# Fitting an antibody to a helical site on a bAvd-like domain

A tyrosine stands out from one helix of the target, a bAvd-like domain-containing protein from Bacteroidales, with charged and nonpolar neighbours around it. The binder is an antibody Fv that covers this surface. Every structure and outcome here is a model's prediction, untested by experiment.

Target sequence: MIASETQVWRDTERLVSYLIDITMLFPKAYKFTIGQKITNVSLELFEYIQLANMTTDVNNRKRYLQGFQVKFELLKVLLRLSTEKKVITLKQTASITTIVVGIGKQISAWKNRQ

Starting design: VH: EVQLVESGAEVKKPGSSVKVSCKASGGTSILPYDSWVRQAPGQGLEWMGGIWPRSGGANYAQKFQGRVTITADRSTSTVYMELSGLRSEDTAVYYCARRQFLSSGGIRYLWGRGTLVTVSS VL: QSVLTQPPSASGTPGQRVTISCSGSSSDDDDYLVYWYQQLPGTAPKLLIYRNKPGSSGVPDRFSGSKSGTSASLAISGLRSEDEADYYCATLDIIVRIMVFGGGTKLTVL

Binder residues carry HC or LC for heavy or light chain, and all others belong to the target. Numbering runs sequentially along each chain, not by an antibody scheme. Each step mutates the working design, the best so far.

## Around Tyr18 and Ser17

LC Asp31 hydrogen-bonds to Tyr18, LC Ile94 and LC Ile95 lie against that ring, and HC Gly57 grazes Arg10. Is the antibody a worse binder after HC G57S + LC D31Y + LC I94T + LC I95L?

Yes, it is predicted to bind worse. No reliable pose emerges, so disruption around Tyr18 is only a guess.

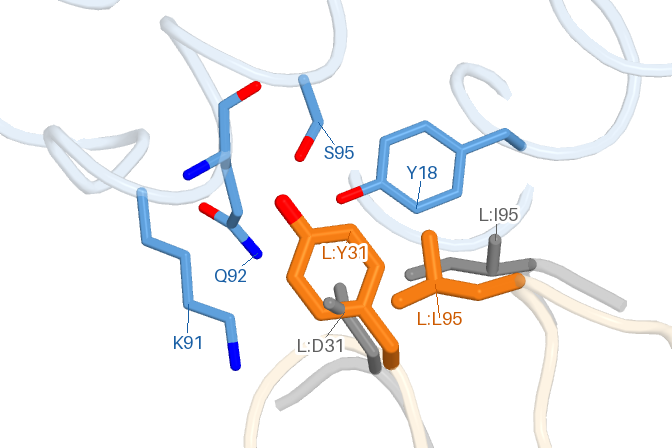
LC D31Y + LC I95L, overlaid on the earlier pose, with old side chains gray, new ones orange, and target Tyr18, Lys91, Gln92 and Ser95 blue. Dashes in these pictures mark polar contacts in a single prediction; the description keeps to bonds found in a majority of the models.

HC Leu31 rests on Ser17 and Phe46, and HC Trp52 on Glu13 and Ser17. Does HC L31I + HC W52F bind more tightly?

No; predicted binding is weaker. Both mutations look conservative, and the pose is too uncertain to explain the loss.

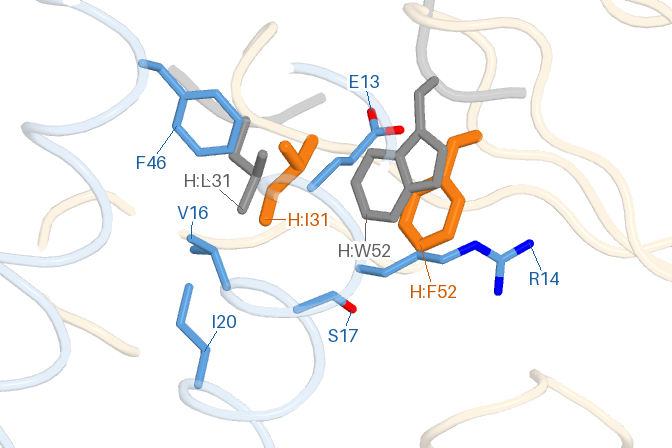
HC L31I + HC W52F near target Glu13, Ser17 and Phe46.

## The Ile20 and Met24 patch

HC Gly105 has no lasting target contact, while framework residue LC Tyr50 leans on Met24. Does HC G105Y + LC Y50V help or harm binding?

It helps in the model and becomes the working design. Neither new residue steadily touches the target. Elsewhere, HC Arg54 gains a backbone hydrogen bond with Ser4, LC Asp30 bonds to Thr89, and HC Ser55 shifts its packing from Trp9 to Arg10, so the benefit may be indirect.

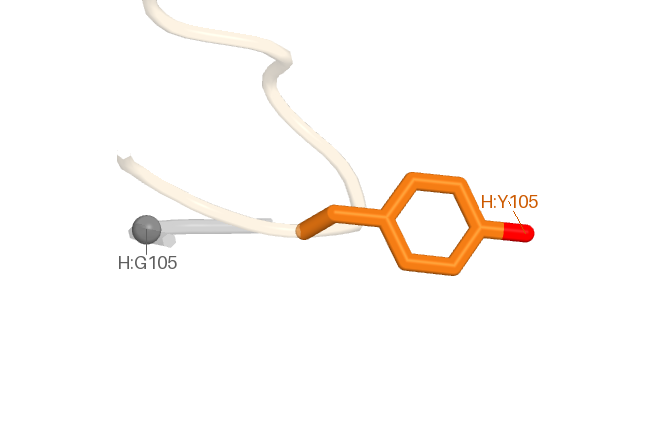
HC G105Y, with the old binder overlaid on the new pose and no target residue close enough to draw.

HC Phe101 covers Ile20, Thr39 and Leu43, HC Ile107 meets Ile20 and Met24, LC Arg51 touches Leu25, and LC Pro54 has no steady partner. Is HC F101Y + HC I107Q + LC R51L + LC P54K likely to hurt the interaction?

No, it is expected to help, and all four carry forward. HC Tyr101 keeps the ring's contacts, HC Gln107 keeps Ile20, LC Leu51 keeps Leu25, and LC Lys54 stays unengaged. Leucine plausibly suits nonpolar Leu25 better than arginine does, but no single mutation can take the credit.

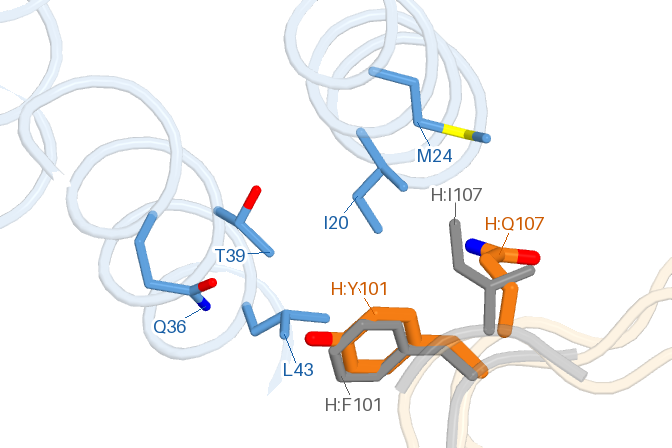
HC F101Y + HC I107Q near target Ile20, Met24, Thr39 and Leu43.

## Beside Tyr18

LC Ile95 sits against Tyr18. How does LC I95F affect the thermodynamic favourability of binding?

Computed favourability goes up, and the mutation is kept. LC Phe95 touches both Tyr18 and Ser95, although HC Trp52 loses Ser17. The longer side chain probably helps by spanning the two helical residues.

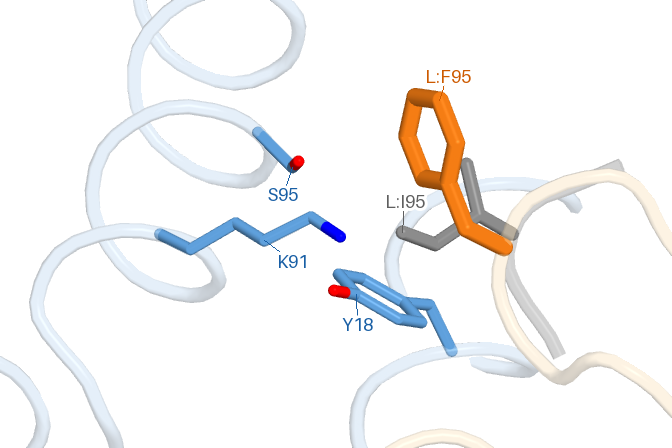
LC I95F near target Tyr18, Lys91 and Ser95.

## From Glu13 across to Gln92

HC Leu31 now nestles among Glu13, Val16, Ser17 and Phe46. HC Trp52 touches Glu13, HC Ser55 hydrogen-bonds with Arg10 and Glu13, and HC Tyr109 brushes Met24. Is binding worse after HC L31T + HC W52F + HC S55L + HC Y109T?

Yes, it is predicted to be far worse. There is no dependable pose to inspect, though leucine cannot replace serine's side-chain hydrogen bond, and threonine offers less nonpolar surface than leucine.

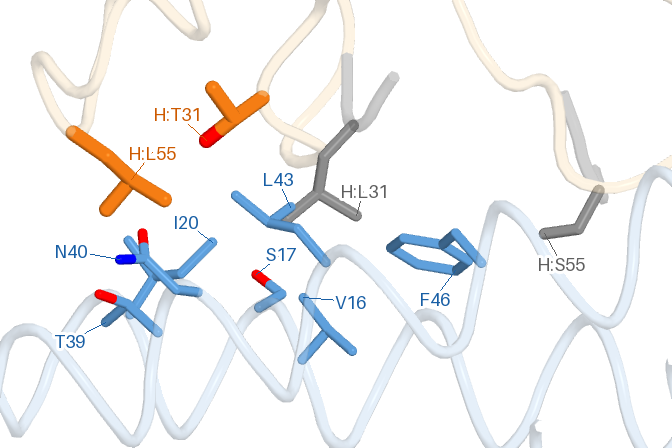
HC L31T + HC S55L, with target Val16, Ser17, Ile20 and Phe46.

HC Leu31 and HC Trp52 share Glu13, HC Tyr101 lies on Thr39 and Leu43, and LC Phe95 spans Tyr18 and Ser95. Does HC L31W + HC W52R + HC Y101W + LC F95L bind more tightly?

No; modelled binding is much weaker. HC Trp31 adds Ile20 and HC Arg52 bonds to Ser17, but HC Trp101 trades its partners for Ile20, LC Leu95 loses Ser95, and HC Ser55 loses its backbone bond with Arg10. The bulkier rings may unsettle the fit.

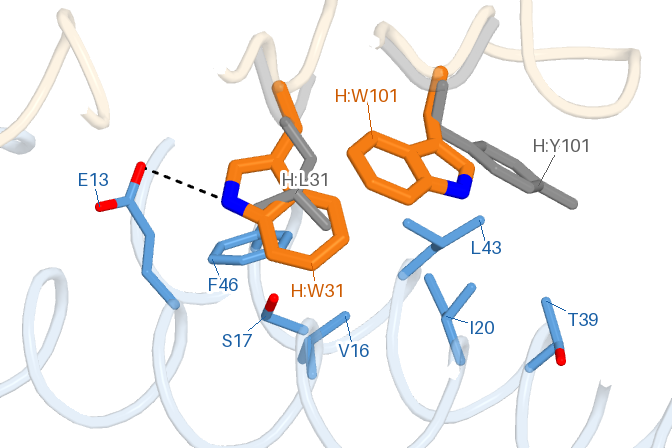
HC L31W + HC Y101W near target Val16, Ile20, Leu43 and Phe46.

HC Gln107 rests on Ile20, while LC Asp31 now lies against Gln92 and hydrogen-bonds to it. Does HC Q107L + LC D31T help or harm?

It harms predicted binding. HC Leu107 adds Met24 and hydrogen bonds appear elsewhere, but LC Thr31 only skims Tyr18, Lys91 and Ser95. Giving up the aspartate's fit may outweigh those gains.

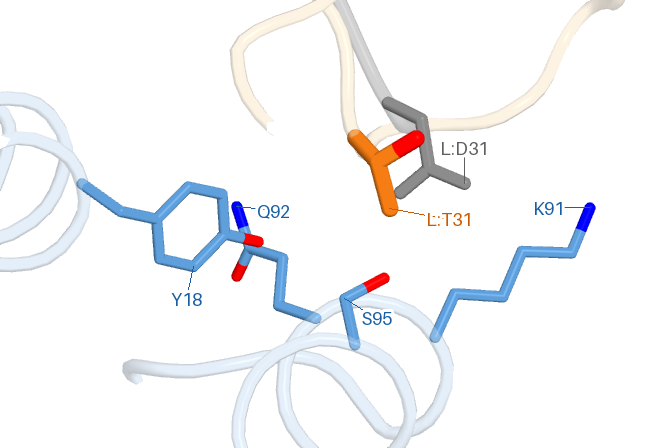
LC D31T near target Tyr18, Lys91, Gln92 and Ser95, with the old binder overlaid on the new pose.

HC Trp52 presses against Glu13. What does HC W52L alone do to the favourability of binding?

It goes down sharply in the model. Leucine still touches Glu13, so the contacts do not explain the drop. A broad, flat ring may support this region in a way that a branched side chain cannot.

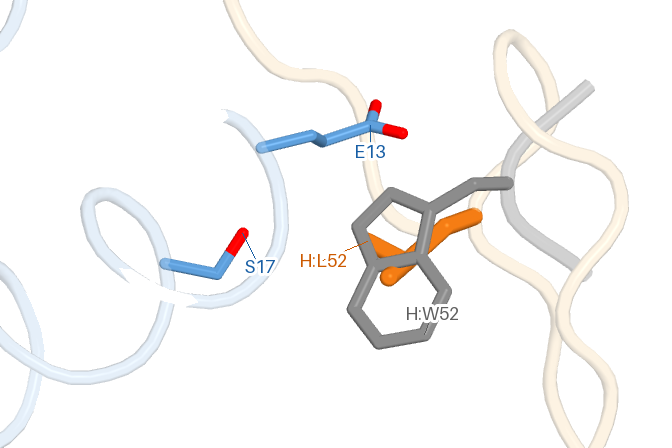
HC W52L beside target Glu13 and Ser17.

HC Leu31 occupies its niche by Val16 and Phe46, and LC Asp31 holds Gln92. Is HC L31Q + LC D31E likely to hurt?

Yes, it is expected to hurt badly. HC Gln31 bonds to the Glu13 backbone and keeps Phe46, but loses Val16 and Ser17. LC Glu31 switches to Tyr18 and Lys91, and LC Lys53 nears the like-charged target Lys31. An amide may be a poor exchange for nonpolar packing, though either mutation could be responsible.

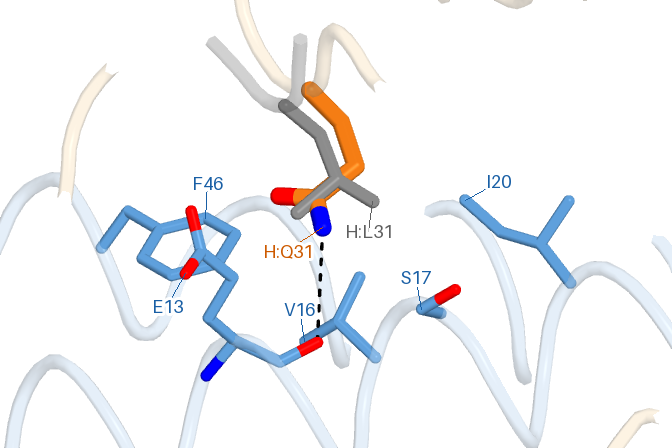
HC L31Q among target Glu13, Val16, Ser17 and Phe46.

HC Leu31 and HC Trp52 both meet Glu13, HC Arg54 makes a backbone bond with Ser4, and LC Asp31 bonds to Gln92. Is the antibody worse after HC L31V + HC W52F + HC R54A + LC D31S?

Yes, its computed binding is far worse. HC Phe52 touches Glu13 and Ser17, and LC Ser31 keeps the Gln92 bond. However, HC Val31 loses Glu13 and Val16, HC Ala54 hardly reaches the target, and HC Ser55 loses its Arg10 bond. Shorter side chains may loosen the heavy chain's hold.

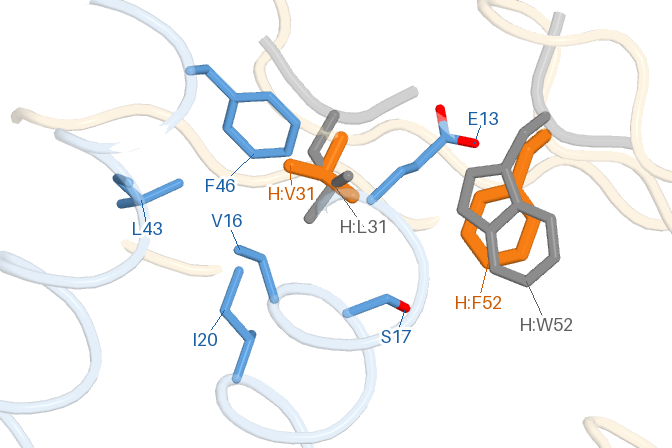
HC L31V + HC W52F near target Glu13, Val16, Ser17 and Phe46.

## Along the helix from Ser17 to Leu25

HC Leu31 meets Val16 and Phe46, LC Leu51 covers Met24 and Leu25, LC Ile94 touches Tyr18, Asp21 and Ile22, and LC Arg97 forms a salt bridge with Asp21. Does HC L31R + LC L51F + LC I94N + LC R97K tighten binding?

No; predicted binding is far weaker, with no trustworthy pose. Putting charged or polar groups at two nonpolar packing positions is one possible cause.

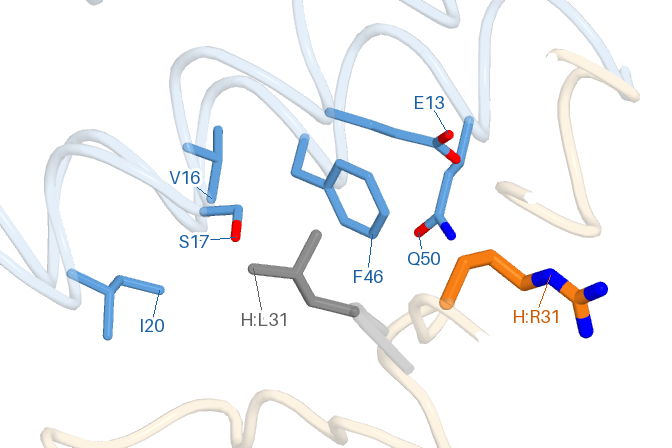
HC L31R, with target Glu13, Val16, Phe46 and Gln50.

HC Trp52 contacts Glu13, and LC Phe95 contacts Tyr18 and Ser95. Does HC W52F + LC F95L help or harm?

Neither, really: predicted binding is about the same, and the working design stays. HC Phe52 touches Glu13 and Ser17, while LC Leu95 reaches Tyr18, Ser95 and Ile99. Keeping a ring at the first position and the reach to Ser95 at the second seems sufficient. Earlier losses involving HC W52F may therefore owe more to the accompanying mutations.

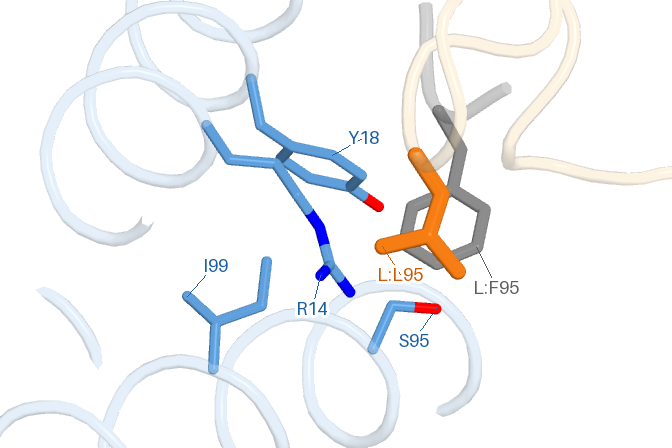
LC F95L near target Arg14, Tyr18, Ser95 and Ile99.

HC Ser103 has no steady contact, and LC Leu33 lies over Asp21, Met24 and Leu25. How does HC S103R + LC L33R affect the favourability of binding?

It is predicted to rise, and both mutations are kept. LC Arg33 hydrogen-bonds to the Asp21 backbone while still touching Leu25, and HC Arg103 remains unengaged. HC Gln107 gains a bond to Asp21, and HC Arg99 trades its Asp21 salt bridge for a bond to Ser17. Arginine's nonpolar stem and polar tip may suit LC position 33, though neither mutation is tested alone.

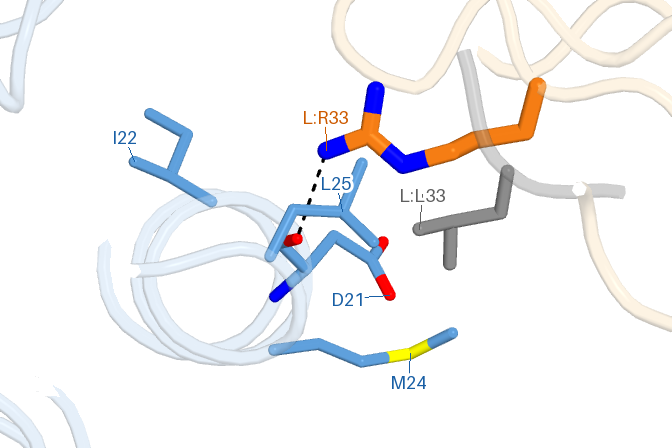
LC L33R near target Asp21, Ile22, Met24 and Leu25.

## The whole interface

The best design is predicted to bind far better than the start. It carries HC F101Y + HC S103R + HC G105Y + HC I107Q + LC L33R + LC Y50V + LC R51L + LC P54K + LC I95F.

Final design: VH: EVQLVESGAEVKKPGSSVKVSCKASGGTSILPYDSWVRQAPGQGLEWMGGIWPRSGGANYAQKFQGRVTITADRSTSTVYMELSGLRSEDTAVYYCARRQYLRSYGQRYLWGRGTLVTVSS VL: QSVLTQPPSASGTPGQRVTISCSGSSSDDDDYRVYWYQQLPGTAPKLLIVLNKKGSSGVPDRFSGSKSGTSASLAISGLRSEDEADYYCATLDIFVRIMVFGGGTKLTVL

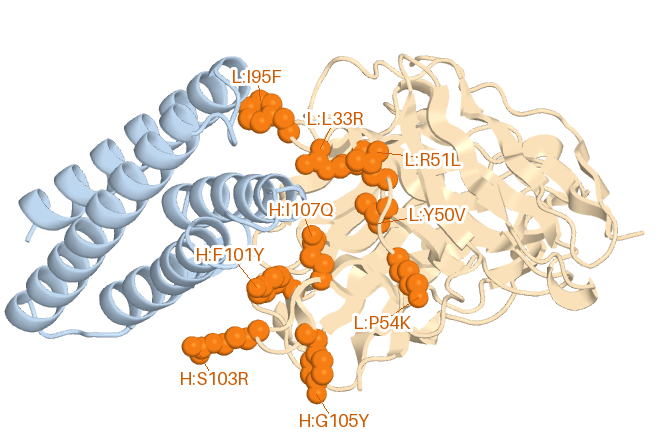
The final complex, with the target pale blue, the binder pale orange and side chains that differ from the start as orange spheres.

The predictions favor a binder that follows the helix from Glu13 to Leu25. On the heavy chain, that means leucine at HC 31 against Val16 and Phe46, an aromatic ring at HC 52 over Glu13, a small hydrogen-bonding residue at HC 55, and tyrosine at HC 101 over Ile20, Thr39 and Leu43.

Around Tyr18, they favor LC Asp31, LC Ile94 and a nonpolar side chain at LC 95 that reaches Ser95. Asp21 takes polar partners in LC Arg97, LC Arg33 and HC Gln107, while LC Leu51 covers Leu25.

The clearest thing to avoid is losing the ring at HC 52. Every variant replacing HC Leu31 or LC Asp31 also weakens predicted binding, so both are best retained, although neither is ever changed alone.